The target is a thymidylate kinase from an unclassified Candidatus Melainabacteria organism.

Target sequence: MYFITFEGIDGSGKTTQIDLLKKHFSGRKDVIFTANPGETQLGKELRKILLHRNDLKLSEINEMFLFFTGIQDNYEKVILPAISQEKNVLCDRYYDSTIAYQGFGRRLDINKILKLVEVTALPEPNLTILFRIDFDVFLERAEKKASKDKIESSKSQFYKSVISGYDELAKIHKNRYVVLDGLRPIELLHKQVIEVLKDRLNIC

Starting binder sequence: QDESRSLMRLLSKDLQDFEAFLREFGGDDAEEDFDTFYEVVIDILKKMGNDELFEDFAKNLERIRRRFRR

Folding the sequences together gives this model.
């Protein structure tokens, strides 16, 4: 039984690939899917607070702690019980997202984030599949959605830093990271994901 | 019921972990960061909490908050 995480910047194709995996493993009782944030009831409330409580003026540290609170809840309620029942867990985002977005993107001290991982006893995943795209691809995809919206240009450095953050995580943790090209056609990328799960972890 | 107790336990633990983190690594804004997180926790508990456990939980939260402000 394995704990597998999926990571990638917005627009990387991650959600599409997870949806395809849900269809592929449909009816399997030994594979479960979960996500951060928002999968648990607490996660849904935390997401609402992050989106709608601008009156709280959340600091970057507040955002980090709220994300960690949601991850801990998901781990205790979903991930740990599933692993204890010998099920494989496919998890959409984990604390690597916190390092990439809050650490690299918002420039919080990454060593402090790693200290939180240690204090909260969150386990390292067995495998992390990173769907990677370049910033130019991200911008092109985001502009198609927003249609002349300037929000991506005002946030360009943030997203560039997130991409760099994932690249750095993949280098540091190359023993558990598999980096896949998010530009590949959907069906080819899906086949690659299935082959990675089969070849690395014998999950068919 | 069990979910409410689990939620209160998690949030109480995180408030303690957050306090310890800010005492070791916080800067000049540490008190404000703790106060903001405390307000978020209270808002969550009001929406989702079990009334029977809320009073004791709130006393623990306020005790932690006072230690931080010292």

Every structure and effect described here comes from computational prediction rather than measurement.

In the first round, the binder bearing D14F+F21L+E39F is predicted to engage the target far less tightly than the template, the best design so far. The binder's Asp14 originally hydrogen-bonds to target Thr69 and Gln72, its Phe21 rests against target Phe65, Lys112 and Leu116, and its Glu39 has no stable contact. The variant cannot be placed reliably, and no single substitution can be blamed.

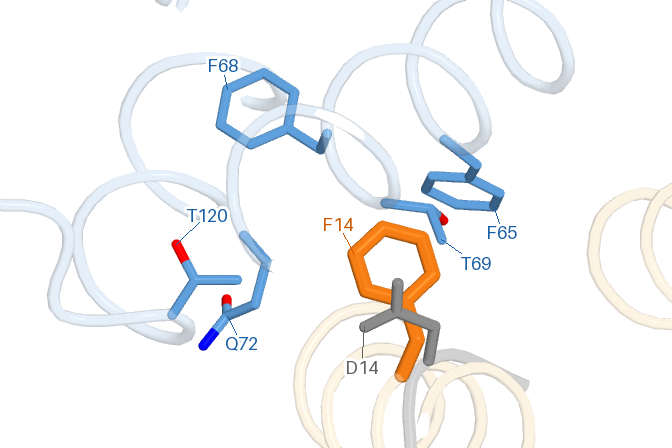
D14F near target Phe65, Thr69 and Gln72, with the old side chain gray, the new one orange and target residues blue. These views use one predicted model apiece and draw its polar contacts as dashes; a bond that most other predictions lack is treated as absent in the text.

L10F+F18Y is predicted to make the binder bind much worse. In the template, Leu10 lies against target Gln72 and Asp73, and Phe18 against target Ile61 and Phe65. Both side chains grow, but without a dependable model of the complex, crowding is only a guess.

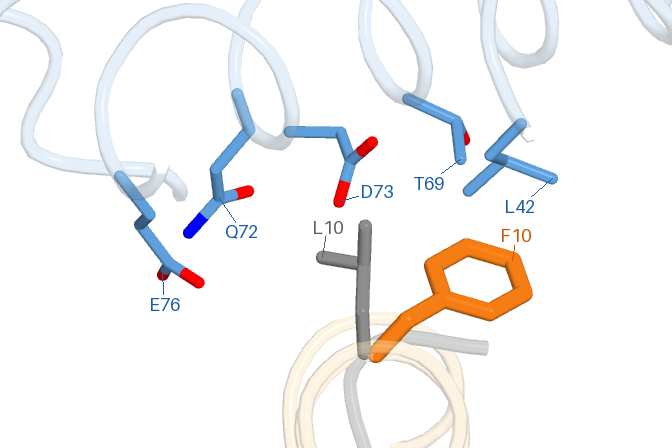
L10F near target Leu42, Gln72 and Asp73.

The modelled interaction of the F21L variant loses much of its strength, and its placement is again uncertain. This isolates binder position 21, suggesting that leucine cannot replace the broad ring lying against target Phe65, Lys112 and Leu116.

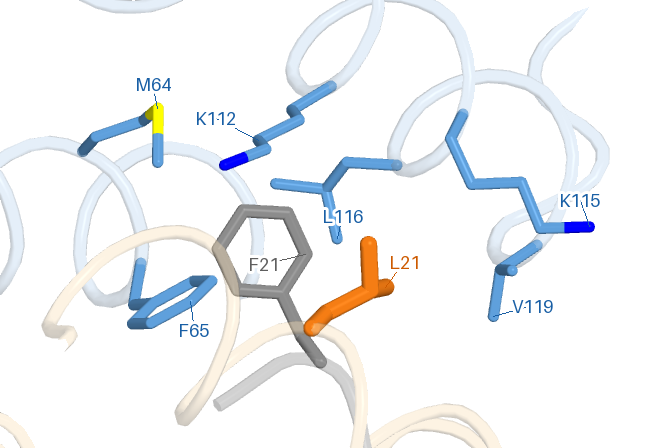
F21L near target Phe65, Lys112 and Leu116.

If D14M+F25Y+F37V is introduced, predicted binding improves, and the variant becomes the template. Binder Met14 gives up aspartate's hydrogen bonds but lies along target Phe65, Thr69 and Gln72, plausibly covering a partly nonpolar surface better than a charged group does. Tyr25 keeps the backbone hydrogen bond to target Lys112 and also reaches Lys115, while Val37 meets target Asn62 and Phe65 instead of Phe65 and Leu66. Binder Asp43 loses its salt bridge to target Arg53. The gain belongs to the substitutions jointly.

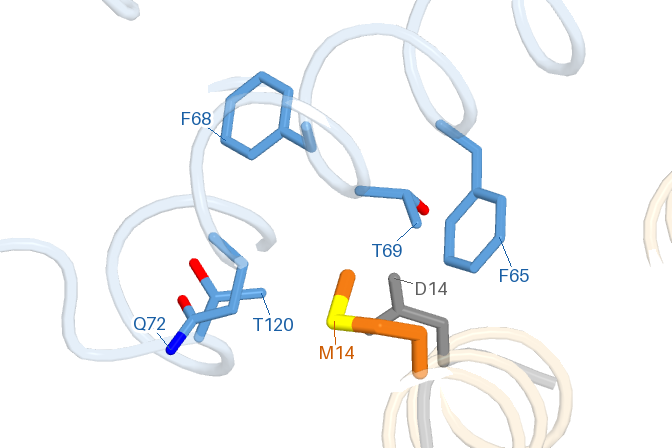
D14M near target Phe65, Thr69 and Gln72.

With F18Y alone, predicted binding improves, and the substitution is carried forward. The binder's ring stays against target Phe65, reaches Leu116, and now hydrogen-bonds to Asn62 and the Ile61 backbone. Tyrosine probably suits this spot because polar partners border the nonpolar patch. Its earlier poor showing came with L10F and on a different template.

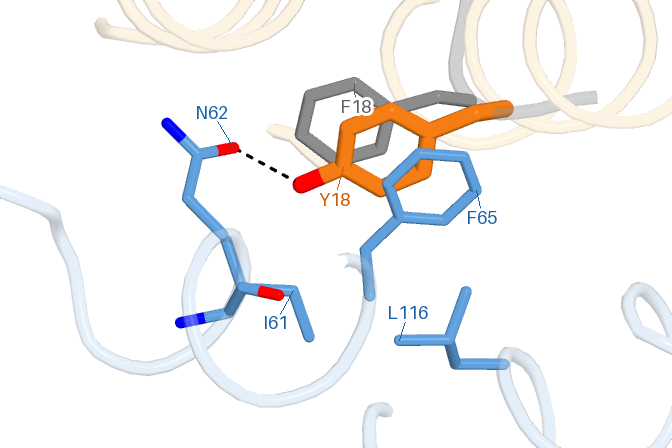
F18Y near target Ile61, Asn62, Phe65 and Leu116.

Applied to this template, S6Q+L10F+Y18Q yields a looser binder in the model. Binder Gln6 finds no lasting partner, and Phe10 extends leucine's contacts to target Leu42 and Glu76. Gln18 still touches target Phe65 and hydrogen-bonds to Thr69, but loses the links to Ile61, Asn62 and Leu116. Removing the tyrosine is a plausible cause, though not an isolated one.

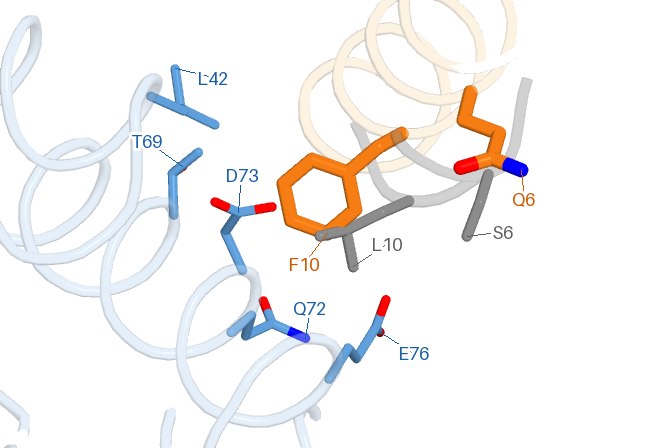
L10F and S6Q, with target Leu42, Gln72, Asp73 and Glu76.

The binder bearing Y18F+F21Y+D33E is expected to engage the target far less tightly than the template. Its Phe18 lacks the hydroxyl that bonded to target Ile61 and Asn62. Tyr21 bonds to the target's Lys112 backbone but leaves Ile61 and Val119, and Glu33 retains bonds to target Ser59 and Asn62. Reversing F18Y probably costs something, but the contacts do not clearly explain so large a fall.

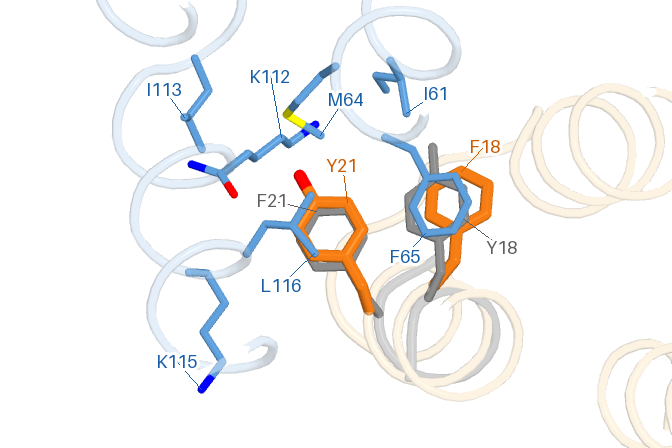
F21Y and Y18F near target Ile61, Phe65, Lys112 and Leu116.

E19A+V41F makes the binder bind better in the prediction, and both substitutions enter the template. Binder position 19 has no persistent contact before or after. Val41 has none either, whereas Phe41 reaches target Phe65 and Thr69, and neighbouring binder Val37 picks up target Leu66. Filling this space with a ring is the likelier explanation, although a contribution from helix-favoring Ala19 cannot be excluded.

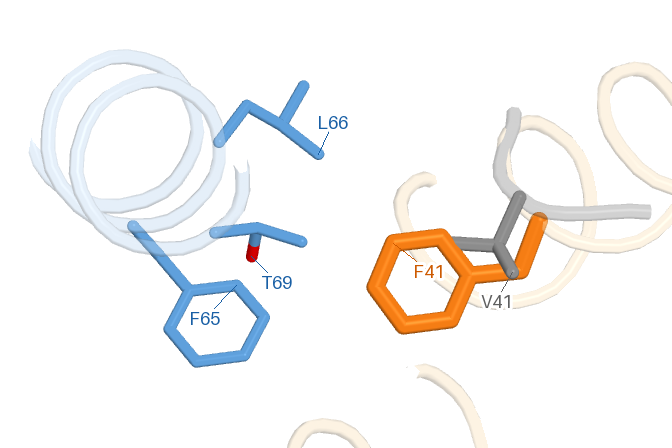
V41F near target Phe65, Leu66 and Thr69.

The computed interaction of the L10F+F21W+D33N variant roughly keeps its strength, so the template stands. Binder Phe10 adds target Leu42, Thr69 and Glu76 to its partners. Trp21 trades target Lys115 and Val119 for Met64 and Lys112, while Asn33 preserves the bonds to target Ser59 and Asn62. Binder Tyr18 leaves target Leu116, so gains and losses may cancel.

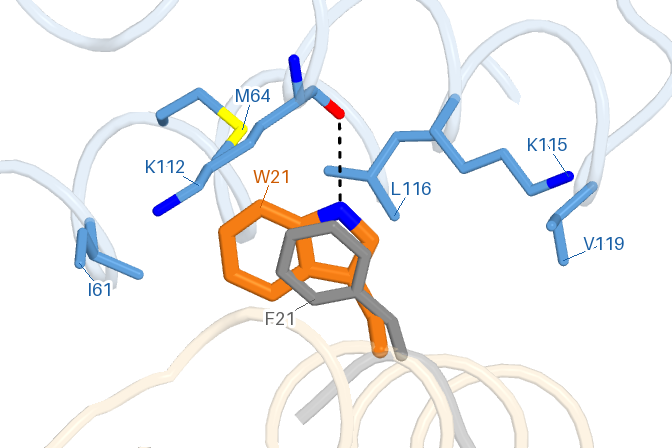
F21W near target Ile61, Met64, Lys112 and Leu116.

If L10F+K13R is introduced, essentially no change in binding is predicted, and neither substitution is kept. Binder Phe10 spreads as before, and Arg13 forms a salt bridge with target Glu76, where lysine only grazed Thr120. Such a bridge may gain little because both charges must shed water.

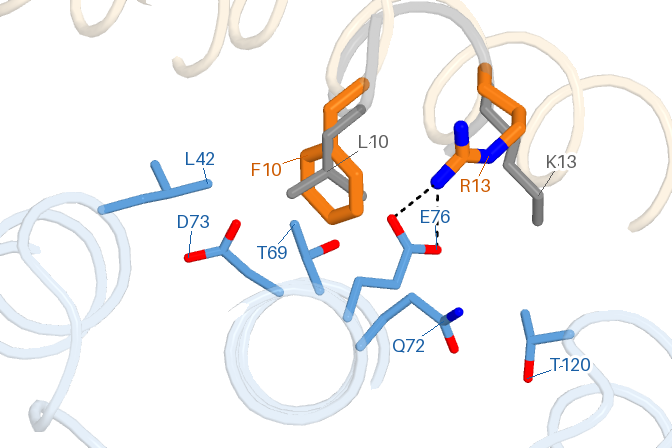
L10F and K13R near target Gln72, Asp73, Glu76 and Thr120.

As for L10F+D33N+V37I, predicted binding is about the same, leaving the template in place. Binder Phe10 again widens its contact, Asn33 holds target Ser59 and Asn62, and Ile37 meets the same target Asn62, Phe65 and Leu66 as valine. Position 33 apparently needs no charge, and position 37 has room for an extra carbon.

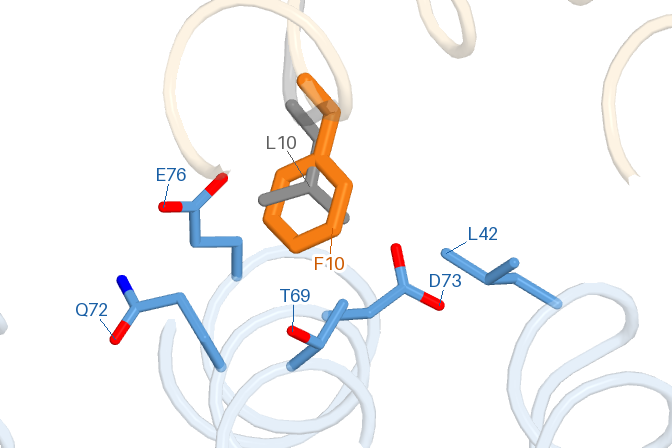
L10F near target Leu42, Thr69, Gln72 and Glu76.

L11Q+F21L+F41H yields a binder predicted to be looser than the template. Binder position 11 loses a marginal contact with target Thr69. Leu21 gains target Lys112 but no longer reaches Leu116 or Val119, and the smaller, more polar His41 only brushes target Phe65, Leu66 and Thr69. Reduced nonpolar coverage at either position could explain the decline.

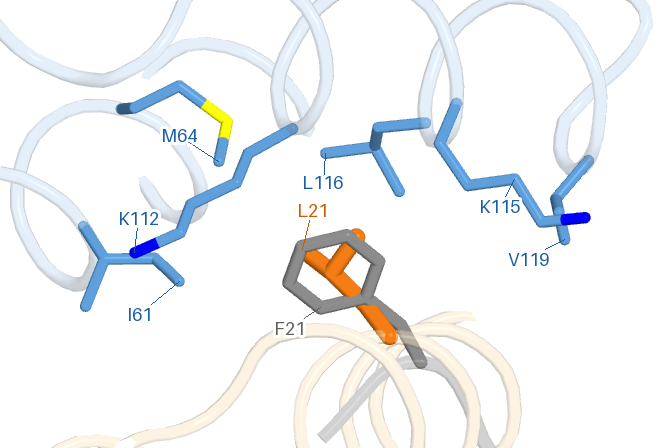
F21L near target Ile61, Lys112, Leu116 and Val119.

The binder bearing F21W is modelled as engaging the target about as tightly as the template, which is retained. Its tryptophan keeps target Ile61, Lys115 and Leu116, gives up Val119, and hydrogen-bonds to the Lys112 backbone. The site seems to accept a larger ring without rewarding it.

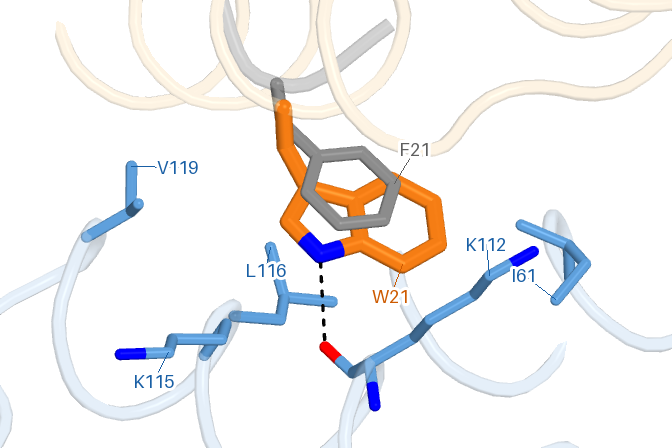
F21W near target Ile61, Lys112, Lys115 and Leu116.

D17I makes no real difference to predicted binding and is set aside. Binder Ile17 adds target Phe65 to aspartate's contact with Val119, but binder Tyr18 and Phe21 withdraw from target Leu116 and Val119, respectively. Nonpolar contact may simply be redistributed.

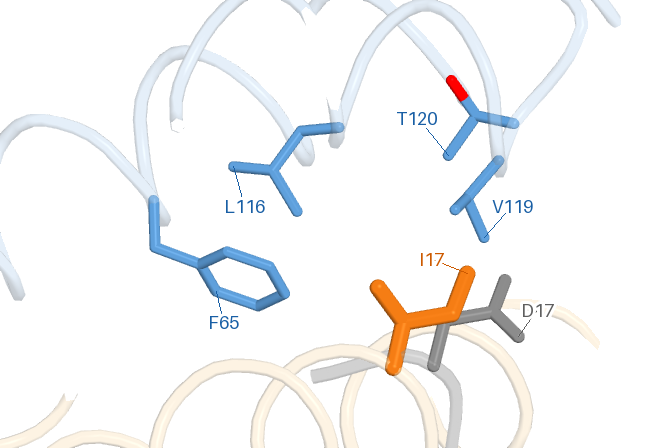
D17I near target Phe65, Leu116 and Val119.

The S6E+D51N variant approximately keeps the template's predicted strength and is not adopted. Binder Ser6 only skims target Lys77, and glutamate forms no stable pair with it. Binder position 51, on the third helix, has no regular target partner either way, which fits the indifference to these charge changes.

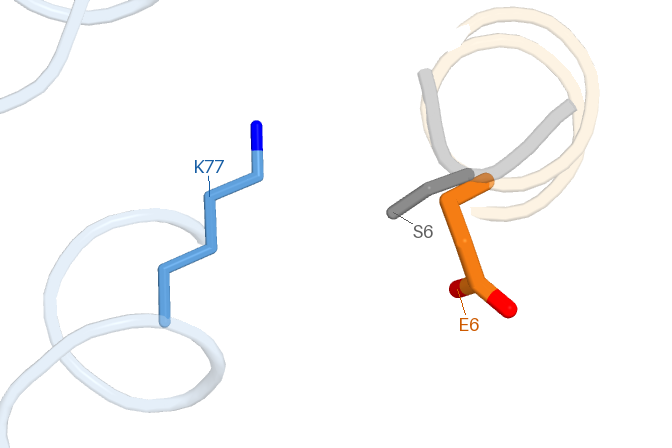
S6E near target Lys77.

If M48L is introduced, the predicted verdict is little or no change, and methionine stays. Either binder side chain rests on target Gln41, Leu42 and Glu45, so the two aliphatic shapes appear interchangeable here.

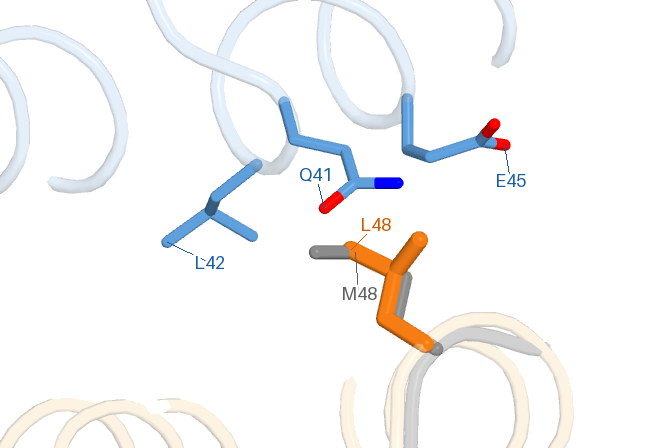
M48L near target Gln41, Leu42 and Glu45.

With M14L+F21Q, predicted binding suffers greatly, and the binder shifts on the target. Its Leu14 keeps target Thr69 but loses Phe65 and Gln72, while Gln21 abandons target Ile61, Lys115 and Leu116 and scarcely reaches Val119. Losing methionine's reach and phenylalanine's ring probably loosens the first helix, though their shares cannot be separated.

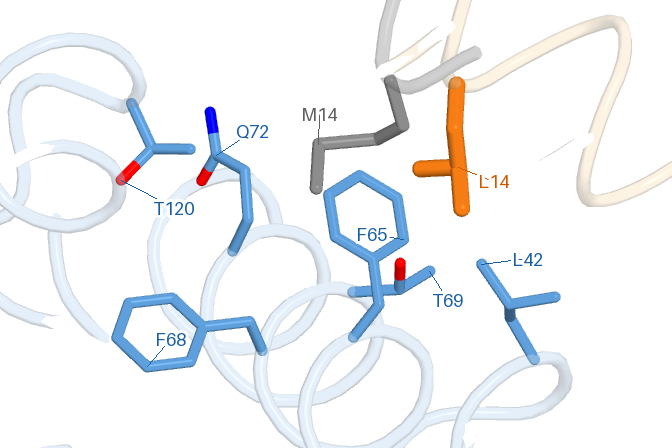
M14L near target Phe65, Thr69 and Gln72.

The best design overall is therefore the template from the eighth round, carrying D14M+F18Y+E19A+F25Y+F37V+V41F. It is predicted to bind far better than the starting design, and its interface is modelled with confidence.

Final binder sequence: QDESRSLMRLLSKMLQDYAAFLREYGGDDAEEDFDTVYEVFIDILKKMGNDELFEDFAKNLERIRRRFRR

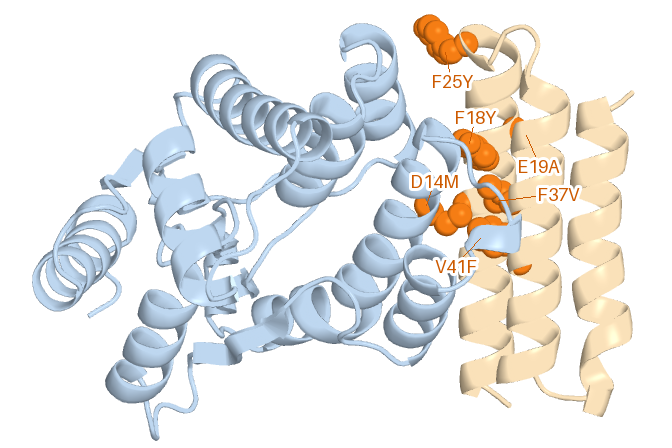
The final complex, with the target pale blue, the binder pale orange and side chains that differ from the start as orange spheres.

The predictions favor a binder that surrounds target Phe65 with nonpolar side chains from two helices: flexible methionine at binder position 14, tyrosine at 18, valine or isoleucine at 37, and phenylalanine at 41. Tyr18, which also hydrogen-bonds to target Asn62, is the only improvement demonstrated in isolation. Binder position 21 is best filled by phenylalanine or tryptophan against target Ile61, Lys115 and Leu116, with Tyr25 alongside on target Lys115. At binder position 33, aspartate or asparagine supplies hydrogen bonds to target Ser59 and Asn62. Aliphatic residues at binder positions 7, 40, 44 and 48 cover the patch around target Leu42 and Ile49, although of these only 48 is varied.

The predictions argue against leucine at binder position 21 and, through combined substitutions only, against glutamine there, leucine at 14, histidine at 41 or removal of Tyr18. Extra bulk at binder position 10, a more nonpolar residue at 17 and peripheral charge changes bring no predicted benefit.